# Reading the interface between a minibinder and a CheX-like protein

The surface this binder covers is mostly helical, mixing hydrophobic and charged side chains, with loops alongside. It belongs to a chemotaxis phosphatase CheX-like domain-containing protein from Helicobacter.

Target sequence: MDIIHNSFFDVVQKSISKTPHDSIMPLKRGYLSRISMVGAHNDVFLLFNKAFLRIFCVDFLGEENPSEQALEDMAKELANLVVGRAKVMTQELGKHFNISTPEYLGHRLIKNYDHGLHFRLKQGRCSIYMRRVH

Starting minibinder, 84 residues: MSPRRRRRRRRAAGRLVSLLERELEEVSINASIFRRALEFVFAGVPRRGRRVIERIRVDRRGRVRRDPRLLREIIELLREVERQ

Computed backbone of the complex, before any changes:
């Protein structure tokens, strides 16, 4: 979880020049993406509210009024960027895992996770959940 | 036209250069997002921007296919925008 936490901070800072905050408030419903850490036996779920995704659409893409498709695409790309950066950081420590293609699962409630990280960026919320894969 | 919008494009260009130099070596970026980010940044150089954007190839998973020559051209144009 520490590598995922640090990767999230790095991605946000590098992508939009903003620093997120840790939060104790879990986000339970929102735009949900899944990406697998292959070889590390974990699925990673990134859950965003609309406000978080809009911040990225505005700052990264210049899109002031993103469509639902744009929000879904951004949710998938953020999963790719965060877990992809975590892969690089893990390789720097002498370990390796592959990542899957991210999958958008819909705007929905998250269930059945082992660990969670929670973040805030202005009105934006993001929670990252991990689930062990057998 | 807008000084605020021009500054936003310059800052976004710098962020994209940093991202491309670090992340694309290890992780493919989604082609749809990448094109839209480039269209935003290259709005002030639309002919040159379109020329490089049109050459982006996409794999079956929707990711940008690696092309080191094109990547160098994109980074060079991004640095030009950053300097404006």
């Amino acid at each position: 979880m520490d590598i995922i936490h640090n990767s999230f901070f790095d991605v946000v800072q590098k992508s939009i020049s903003k620093t997120p905050h840790d939060s104790i408030m879990p986000l339970k419903r929102g735009y949900l993406s899944r990406i697998s850490m292959v070889g590390a036996h974990n699925d990673v779920f990134l859950l965003f509210n609309k406000a978080f995704l809009r911040i990225f659409c505005v700052d990264f893409l210049g899109e002031e009024n993103p469509s639902e498709q744009a929000l879904e695409d951004m949710a998938k790309e953020l999963a790719n960027l965060v877990v992809g950066r975590a892969k690089v950081m893990t390789q720097e420590l002498g370990k390796h895992f592959n990542i899957s293609t991210p999958e958008y699962l819909g705007h929905r409630l998250i269930k059945n996770y082992d660990h969670g990280l929670h973040f805030r960026l202005k009105q934006g919320r993001c929670s990252i959940y991990m689930r062990r894969v057998h | 036209m807008s000084p605020r919008r021009r500054r936003r494009r310059r800052r976004a260009a710098g962020r994209l250069v940093s991202l491309l130099e670090r992340e694309l070596e290890e992780v493919s970026i989604n082609a749809s997002i990448f094109r839209r980010a480039l269209e935003f940044v290259f709005a002030g150089v639309p002919r040159r921007g379109r020329r490089v954007i049109e050459r982006i190839r996409v794999d079956r998973r929707g990711r940008v296919r690696r092309d080191p020559r094109l990547l160098r051209e994109i980074i060079e144009l991004l640095r030009e925008v950053e300097r404006q």

All structures and binding outcomes here are computational estimates, and none has been measured. Each step alters the best design so far, called the reference. Target residues are always introduced as the target's; all others belong to the binder.

## Helix 1 and its neighbours

Is binding tighter or looser after R22→W + I29→F?

Result: Tighter, by prediction, and both changes enter the reference. In helix 1, R22 pairs with target D10 but sits near the positive target K14 and R85. Tryptophan lies against all of these and target V11, plausibly replacing repulsion with packing. Loop position 29 still touches target E77, and S32 gains a hydrogen bond to target D73. This step alone cannot divide the credit.

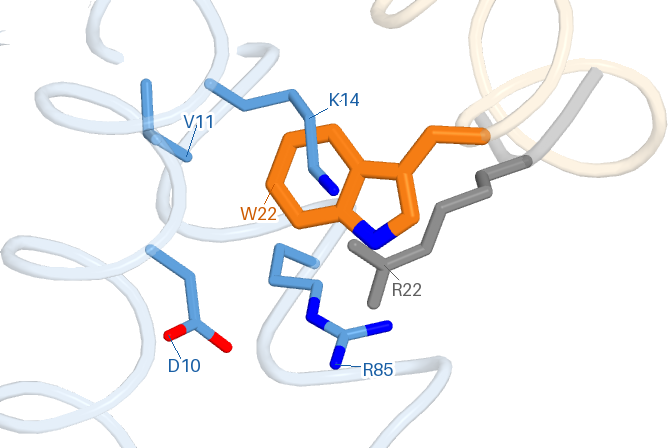
R22→W beside target D10, V11, K14 and R85, with the old side chain gray, the new one orange and target residues blue. Dashes in these pictures mark polar contacts in a single prediction; the text goes by what most predictions agree on, which may be fewer bonds.

Suppose we introduce R8→F + R15→D + F40→I. What happens to binding?

Result: Predicted binding decreases sharply, and the reference stands. In the reference, R8 pairs with target E64, R15 hydrogen-bonds to the backbone of target D59, and F40 in helix 2 covers target L61 and G62. The variant cannot be placed reliably, so repulsion between D15 and target D59 is only a possibility.

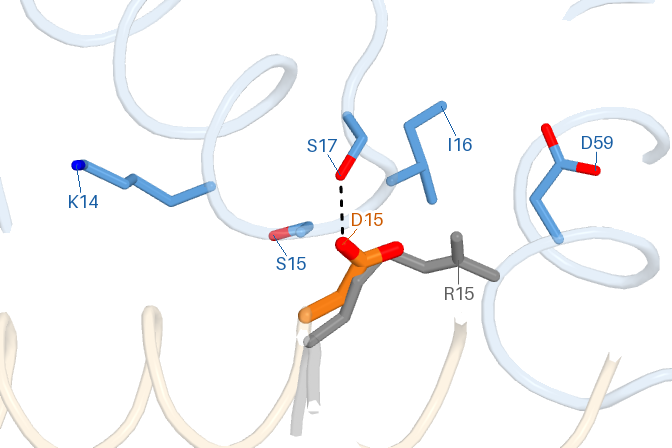
R15→D near target S15, I16 and D59.

## The loops and helix 2

Is the effect of L19→Y + R63→F on affinity positive, negative or null?

Result: Negative, as modelled, so neither is kept. Position 19 in helix 1 trades target F60 for target L81, while loop position 63 keeps target T101 and adds target P102. Leaving target F60 or removing arginine's polar tip could each be responsible.

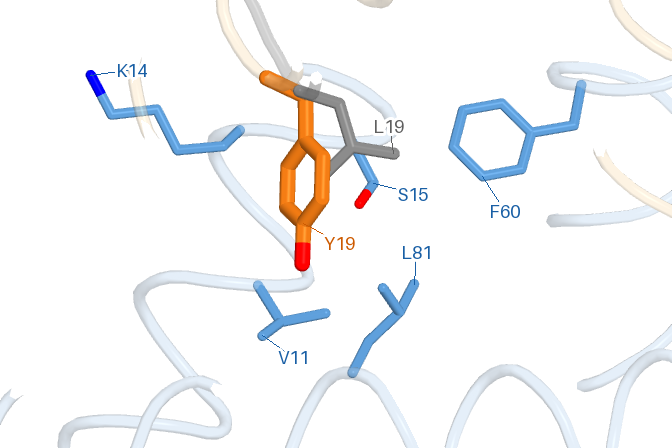
L19→Y among target K14, F60 and L81.

What happens to binding if we go with R61→D?

Result: It is predicted to improve, and D61 joins the reference. Either side chain in this loop touches and hydrogen-bonds to target T101, so local contacts do not explain the gain. Elsewhere, R15 picks up target F60 and F29 reaches target L81, while I33 leaves target F60 and E26 loses its salt bridge to target K87.

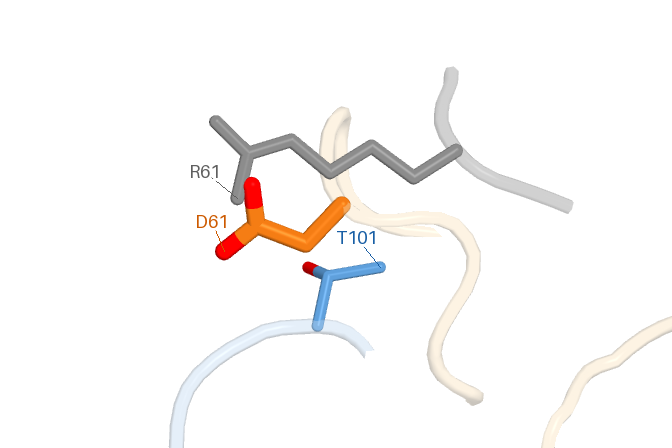
R61→D beside target T101.

Does L24→H + R36→H give better affinity than the reference has?

Result: No, far poorer predicted affinity, and both are dropped. In the reference, L24 only grazes target L81, whereas R36 in helix 2 forms salt bridges with target E63 and D73. A shorter, mostly neutral histidine would struggle to replace those, though no dependable bound structure emerges to show it.

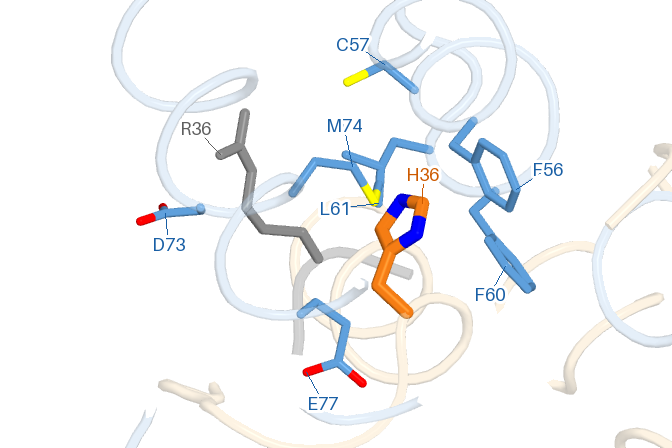
R36→H, overlaid on the earlier design's pose, near target L61, D73 and E77.

Would I33→L make the binder better?

Result: Probably not; predicted binding looks unchanged, and I33 stays. Leucine keeps the contacts with target D73, M74 and E77 and adds target L61, while S18 loses touch with target K14. This helix 2 site seems to accept either similarly sized hydrophobic side chain.

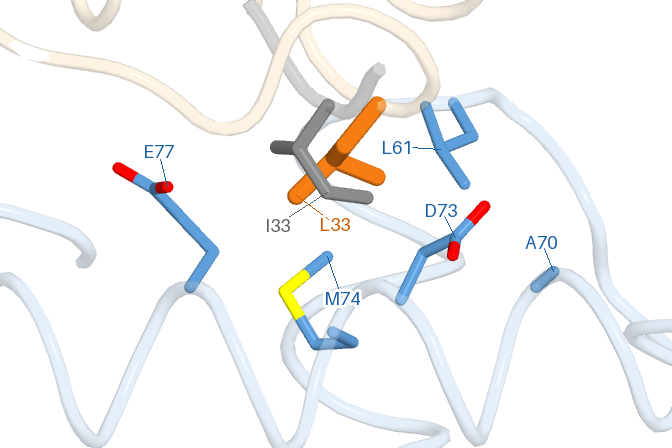
I33→L among target L61, D73, M74 and E77.

## The target's acidic edge and the binder's loops

Do you expect tighter or looser binding after R8→L + N30→W + R35→L?

Result: Much tighter in the prediction, and all three are carried forward. W30 keeps the backbone hydrogen bond to target E77 and extends its broad ring to target T101 and P102. L8 gives up a salt bridge to target E64 and a hydrogen bond to target V58, but nearby R11 now pairs with target D59 and A12 meets target F60. Position 35 has no lasting contact either way. The added packing and the new salt bridge may both help, but no change is isolated.

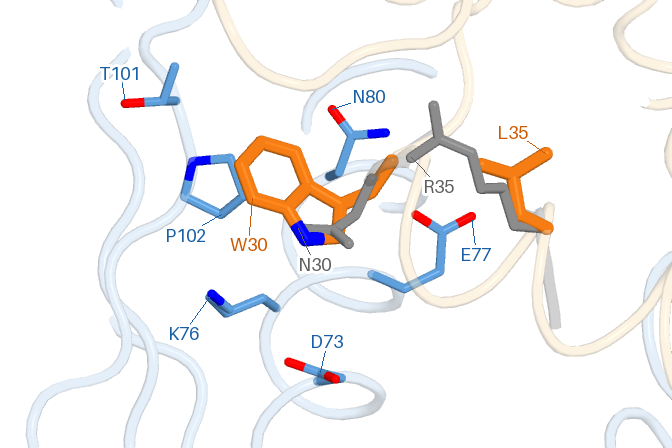
N30→W + R35→L with target E77, T101 and P102.

If we introduce R11→S, what happens to binding?

Result: Computed binding decreases steeply, so R11 remains. Arginine lies along target D59 and forms a salt bridge with it, while short, neutral serine makes no stable contact. R15 and S18 also lose hydrogen bonds, although others appear, suggesting that R11 helps seat this stretch of helix 1.

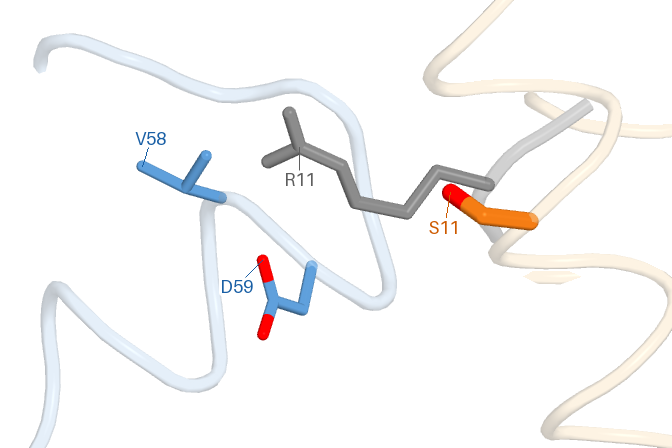
R11→S beside target V58 and D59.

Does R4→I + R36→I have a positive, negative or null effect on affinity?

Result: Strongly negative, by prediction, and the reference holds. R4 loses its salt bridge to target E64. Position 36 still touches target L61 but loses target E63 and A70. Both changes remove a positive partner from the same acidic loop, a likely cost that cannot be apportioned between them.

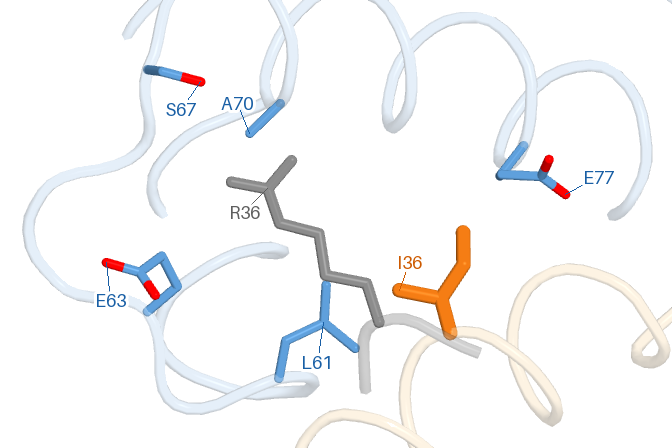
R36→I near target L61, E63 and A70.

What becomes of binding if we go with A12→Y + R63→W?

Result: Modelled binding gets much weaker, and neither is retained. In the reference, little A12 sits against target F60, while R63 touches target I99 and hydrogen-bonds to target N80 and S100. Bulky rings might crowd the first site or disrupt the bonds at the second, but the variant's placement is too uncertain to tell.

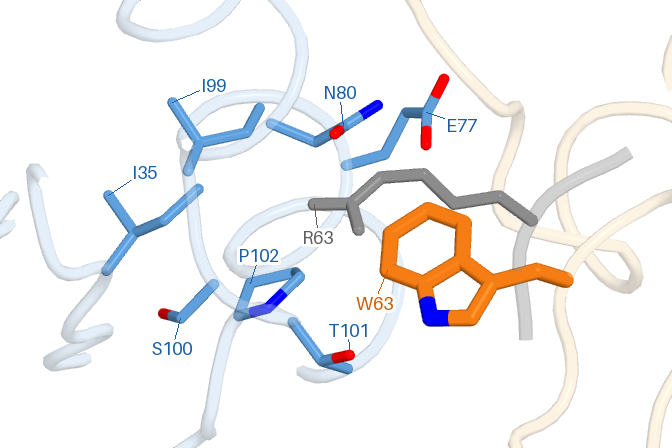
R63→W near target N80, I99 and S100.

Does D61→N improve on the reference's affinity?

Result: No, predicted affinity is about equal, so D61 stays. By now this position only brushes target T101, and asparagine does the same. The negative charge itself therefore appears dispensable.

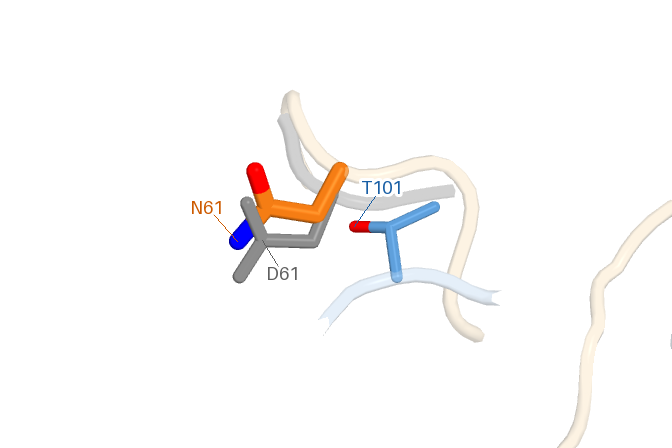
D61→N beside target T101.

## The helical faces

Would L16→M + A37→M + F40→E make a better binder?

Result: Probably not; it looks far worse in the prediction and is set aside. In the reference, L16 rests on target F60, A37 skims target F60 and L61, and F40 covers target L61 and G62. Longer side chains and a new charge may suit this hydrophobic patch poorly, though there is no trustworthy complex to inspect.

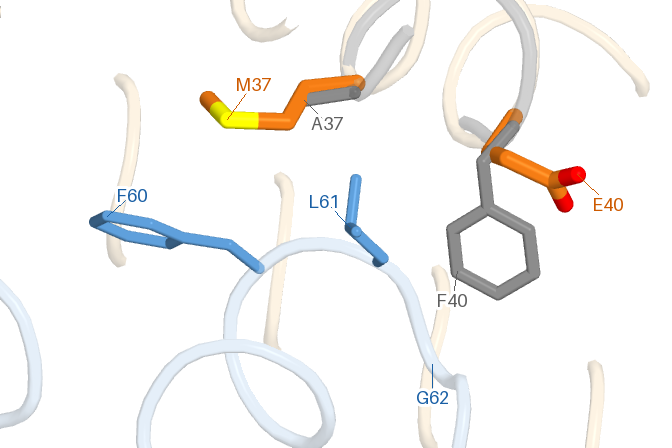
A37→M + F40→E around target F60, L61 and G62.

Is binding tighter or looser after W22→R?

Result: Much looser, as computed, so W22 is kept. The restored arginine finds no steady partner, abandoning tryptophan's contacts with target D10, V11, K14 and R85. This reversal isolates position 22 and suggests that a broad, neutral ring fits beside those positive target residues better than another positive charge.

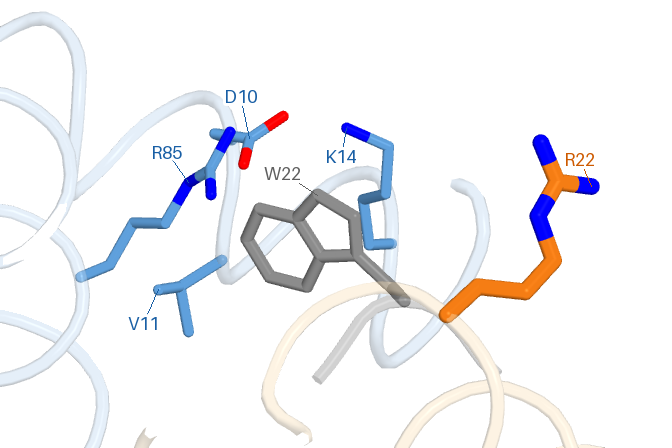
W22→R among target D10, V11, K14 and R85.

Say we introduce R15→F + R36→Y. How does binding respond?

Result: Expected binding decreases greatly, and both arginines stay. In the reference, R15 hydrogen-bonds to target I16 and S17 and pairs with target D59, while R36 pairs with target E63. Neutral rings cannot supply those salt bridges, which may be why the variant finds no convincing bound arrangement.

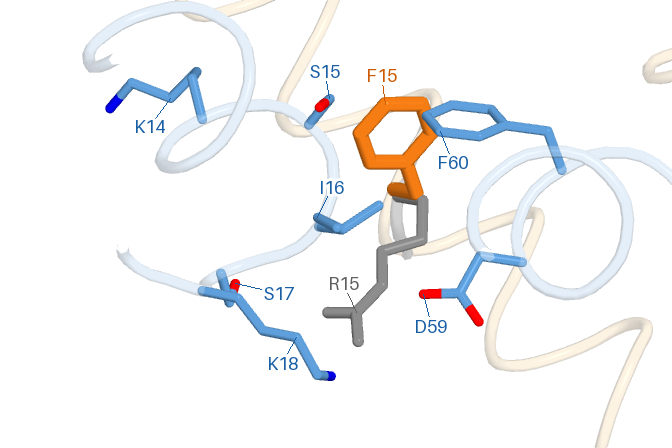
R15→F, overlaid on the earlier design's pose, near target I16, S17 and D59.

## The tip of helix 1 and the connecting loop

Is the effect of R5→Q on affinity positive, negative or null?

Result: Essentially null in the prediction, leaving the reference as it is. Arginine's hydrogen bond to the backbone of target G62 gives way to a glancing touch from glutamine. That bond apparently contributes little.

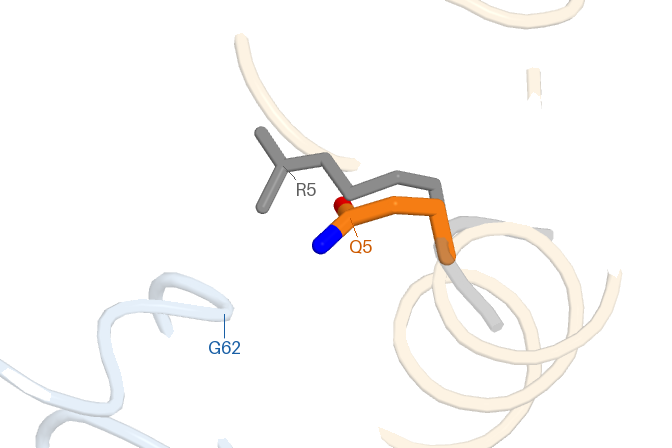
R5→Q beside target G62.

What happens to binding with R5→L + F29→M?

Result: Nothing really; predicted binding is roughly unchanged, and neither is adopted. L5 lets go of target G62, M29 swaps the ring's contact with target L81 for faint ones with target E77 and N80, and R63 slips off target I99. Positions 5 and 29 seem fairly tolerant.

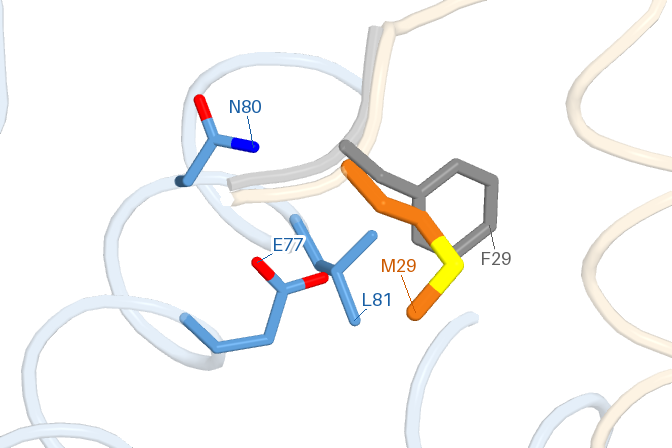
F29→M near target E77, N80 and L81.

## Around target D59 to E63

Does R11→Y + I33→L + F40→W give better affinity than the reference has?

Result: No, much poorer computed affinity, so the reference stands. Y11 touches target D59 without a salt bridge, and R15 loses its own bridge there. L33 keeps isoleucine's partners, while W40 adds target F60 to phenylalanine's. Lost charge pairing would agree with R11→S, but the larger ring at 40 may also contribute.

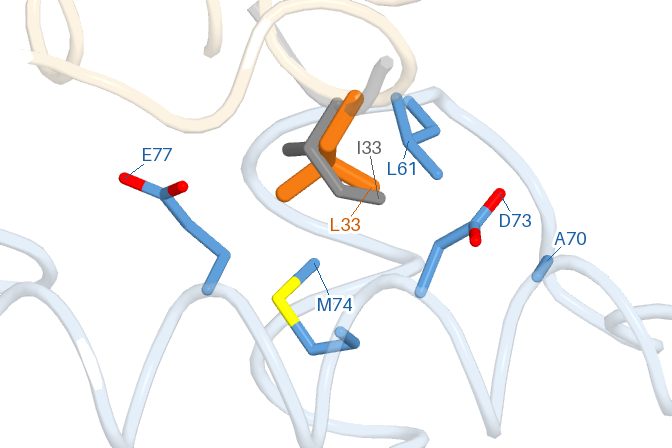
I33→L beside target D73, M74 and E77.

Would R15→H + R36→L improve the binder?

Result: Probably not; it is predicted to be far worse and is discarded. H15 still lies against target I16, D59 and F60, but lacks arginine's hydrogen bonds and salt bridge. L36 loses target E63 and A70 and scarcely reaches target L61. Packing alone seems a poor substitute for this pair's reach and charge.

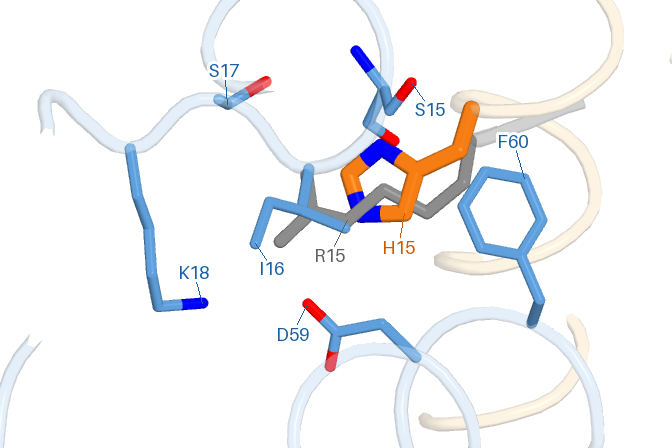
R15→H among target I16, S17, D59 and F60.

Tighter or looser binding after F40→I?

Result: Much looser, by prediction, and F40 stays. Isoleucine keeps target L61 but trades target G62 for target E63. Over in helix 1, A12 and R15 both lose target F60. Hydrophobicity is apparently not enough, and phenylalanine's particular shape may help both helices settle.

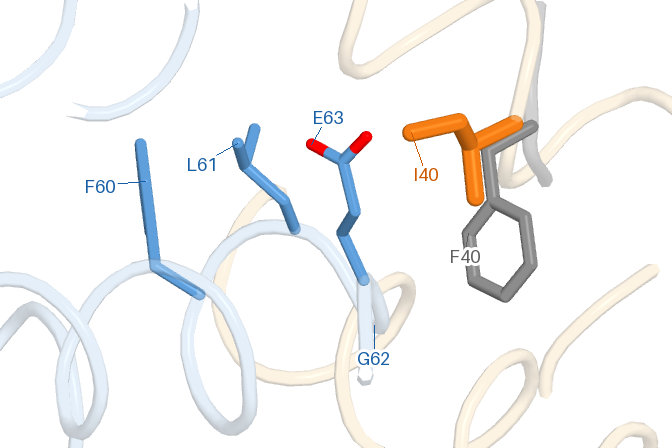
F40→I beside target F60, L61, G62 and E63.

## The whole interface

The best design carries R8→L + R22→W + I29→F + N30→W + R35→L + R61→D. It is predicted to bind far better than the start, with a confidently modelled interface.

Its sequence: MSPRRRRLRRRAAGRLVSLLEWELEEVSFWASIFLRALEFVFAGVPRRGRRVIERIRVDRDGRVRRDPRLLREIIELLREVERQ

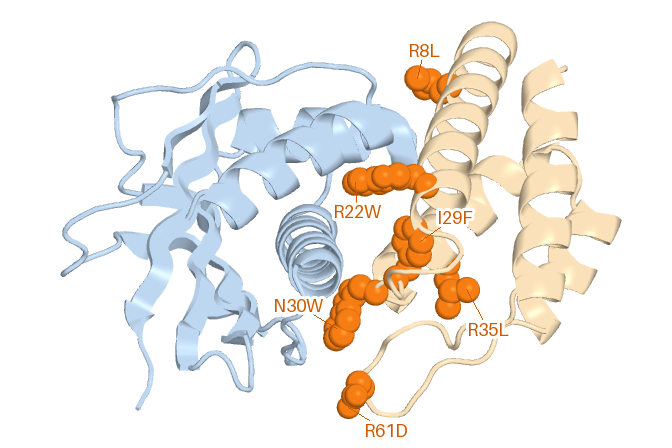
The final complex, with the target pale blue, the binder pale orange and side chains that differ from the start as orange spheres.

The predictions favor hydrophobic packing flanked by long, positive side chains. Single changes give the clearest support to tryptophan at 22 against target V11, K14 and R85, phenylalanine at 40 on target L61 and G62, and arginine at 11 opposite target D59. Grouped changes suggest keeping arginines at 15 and 36 for target D59 and E63, tryptophan at 30 by target T101 and P102, and nonpolar A12, L16 and L19 around target F60.

Positions 5, 29, 33 and 61 allow some latitude. The predictions argue against stripping positive charge from 11, 15 and 36, returning it to 22, or replacing the ring at 40 with isoleucine.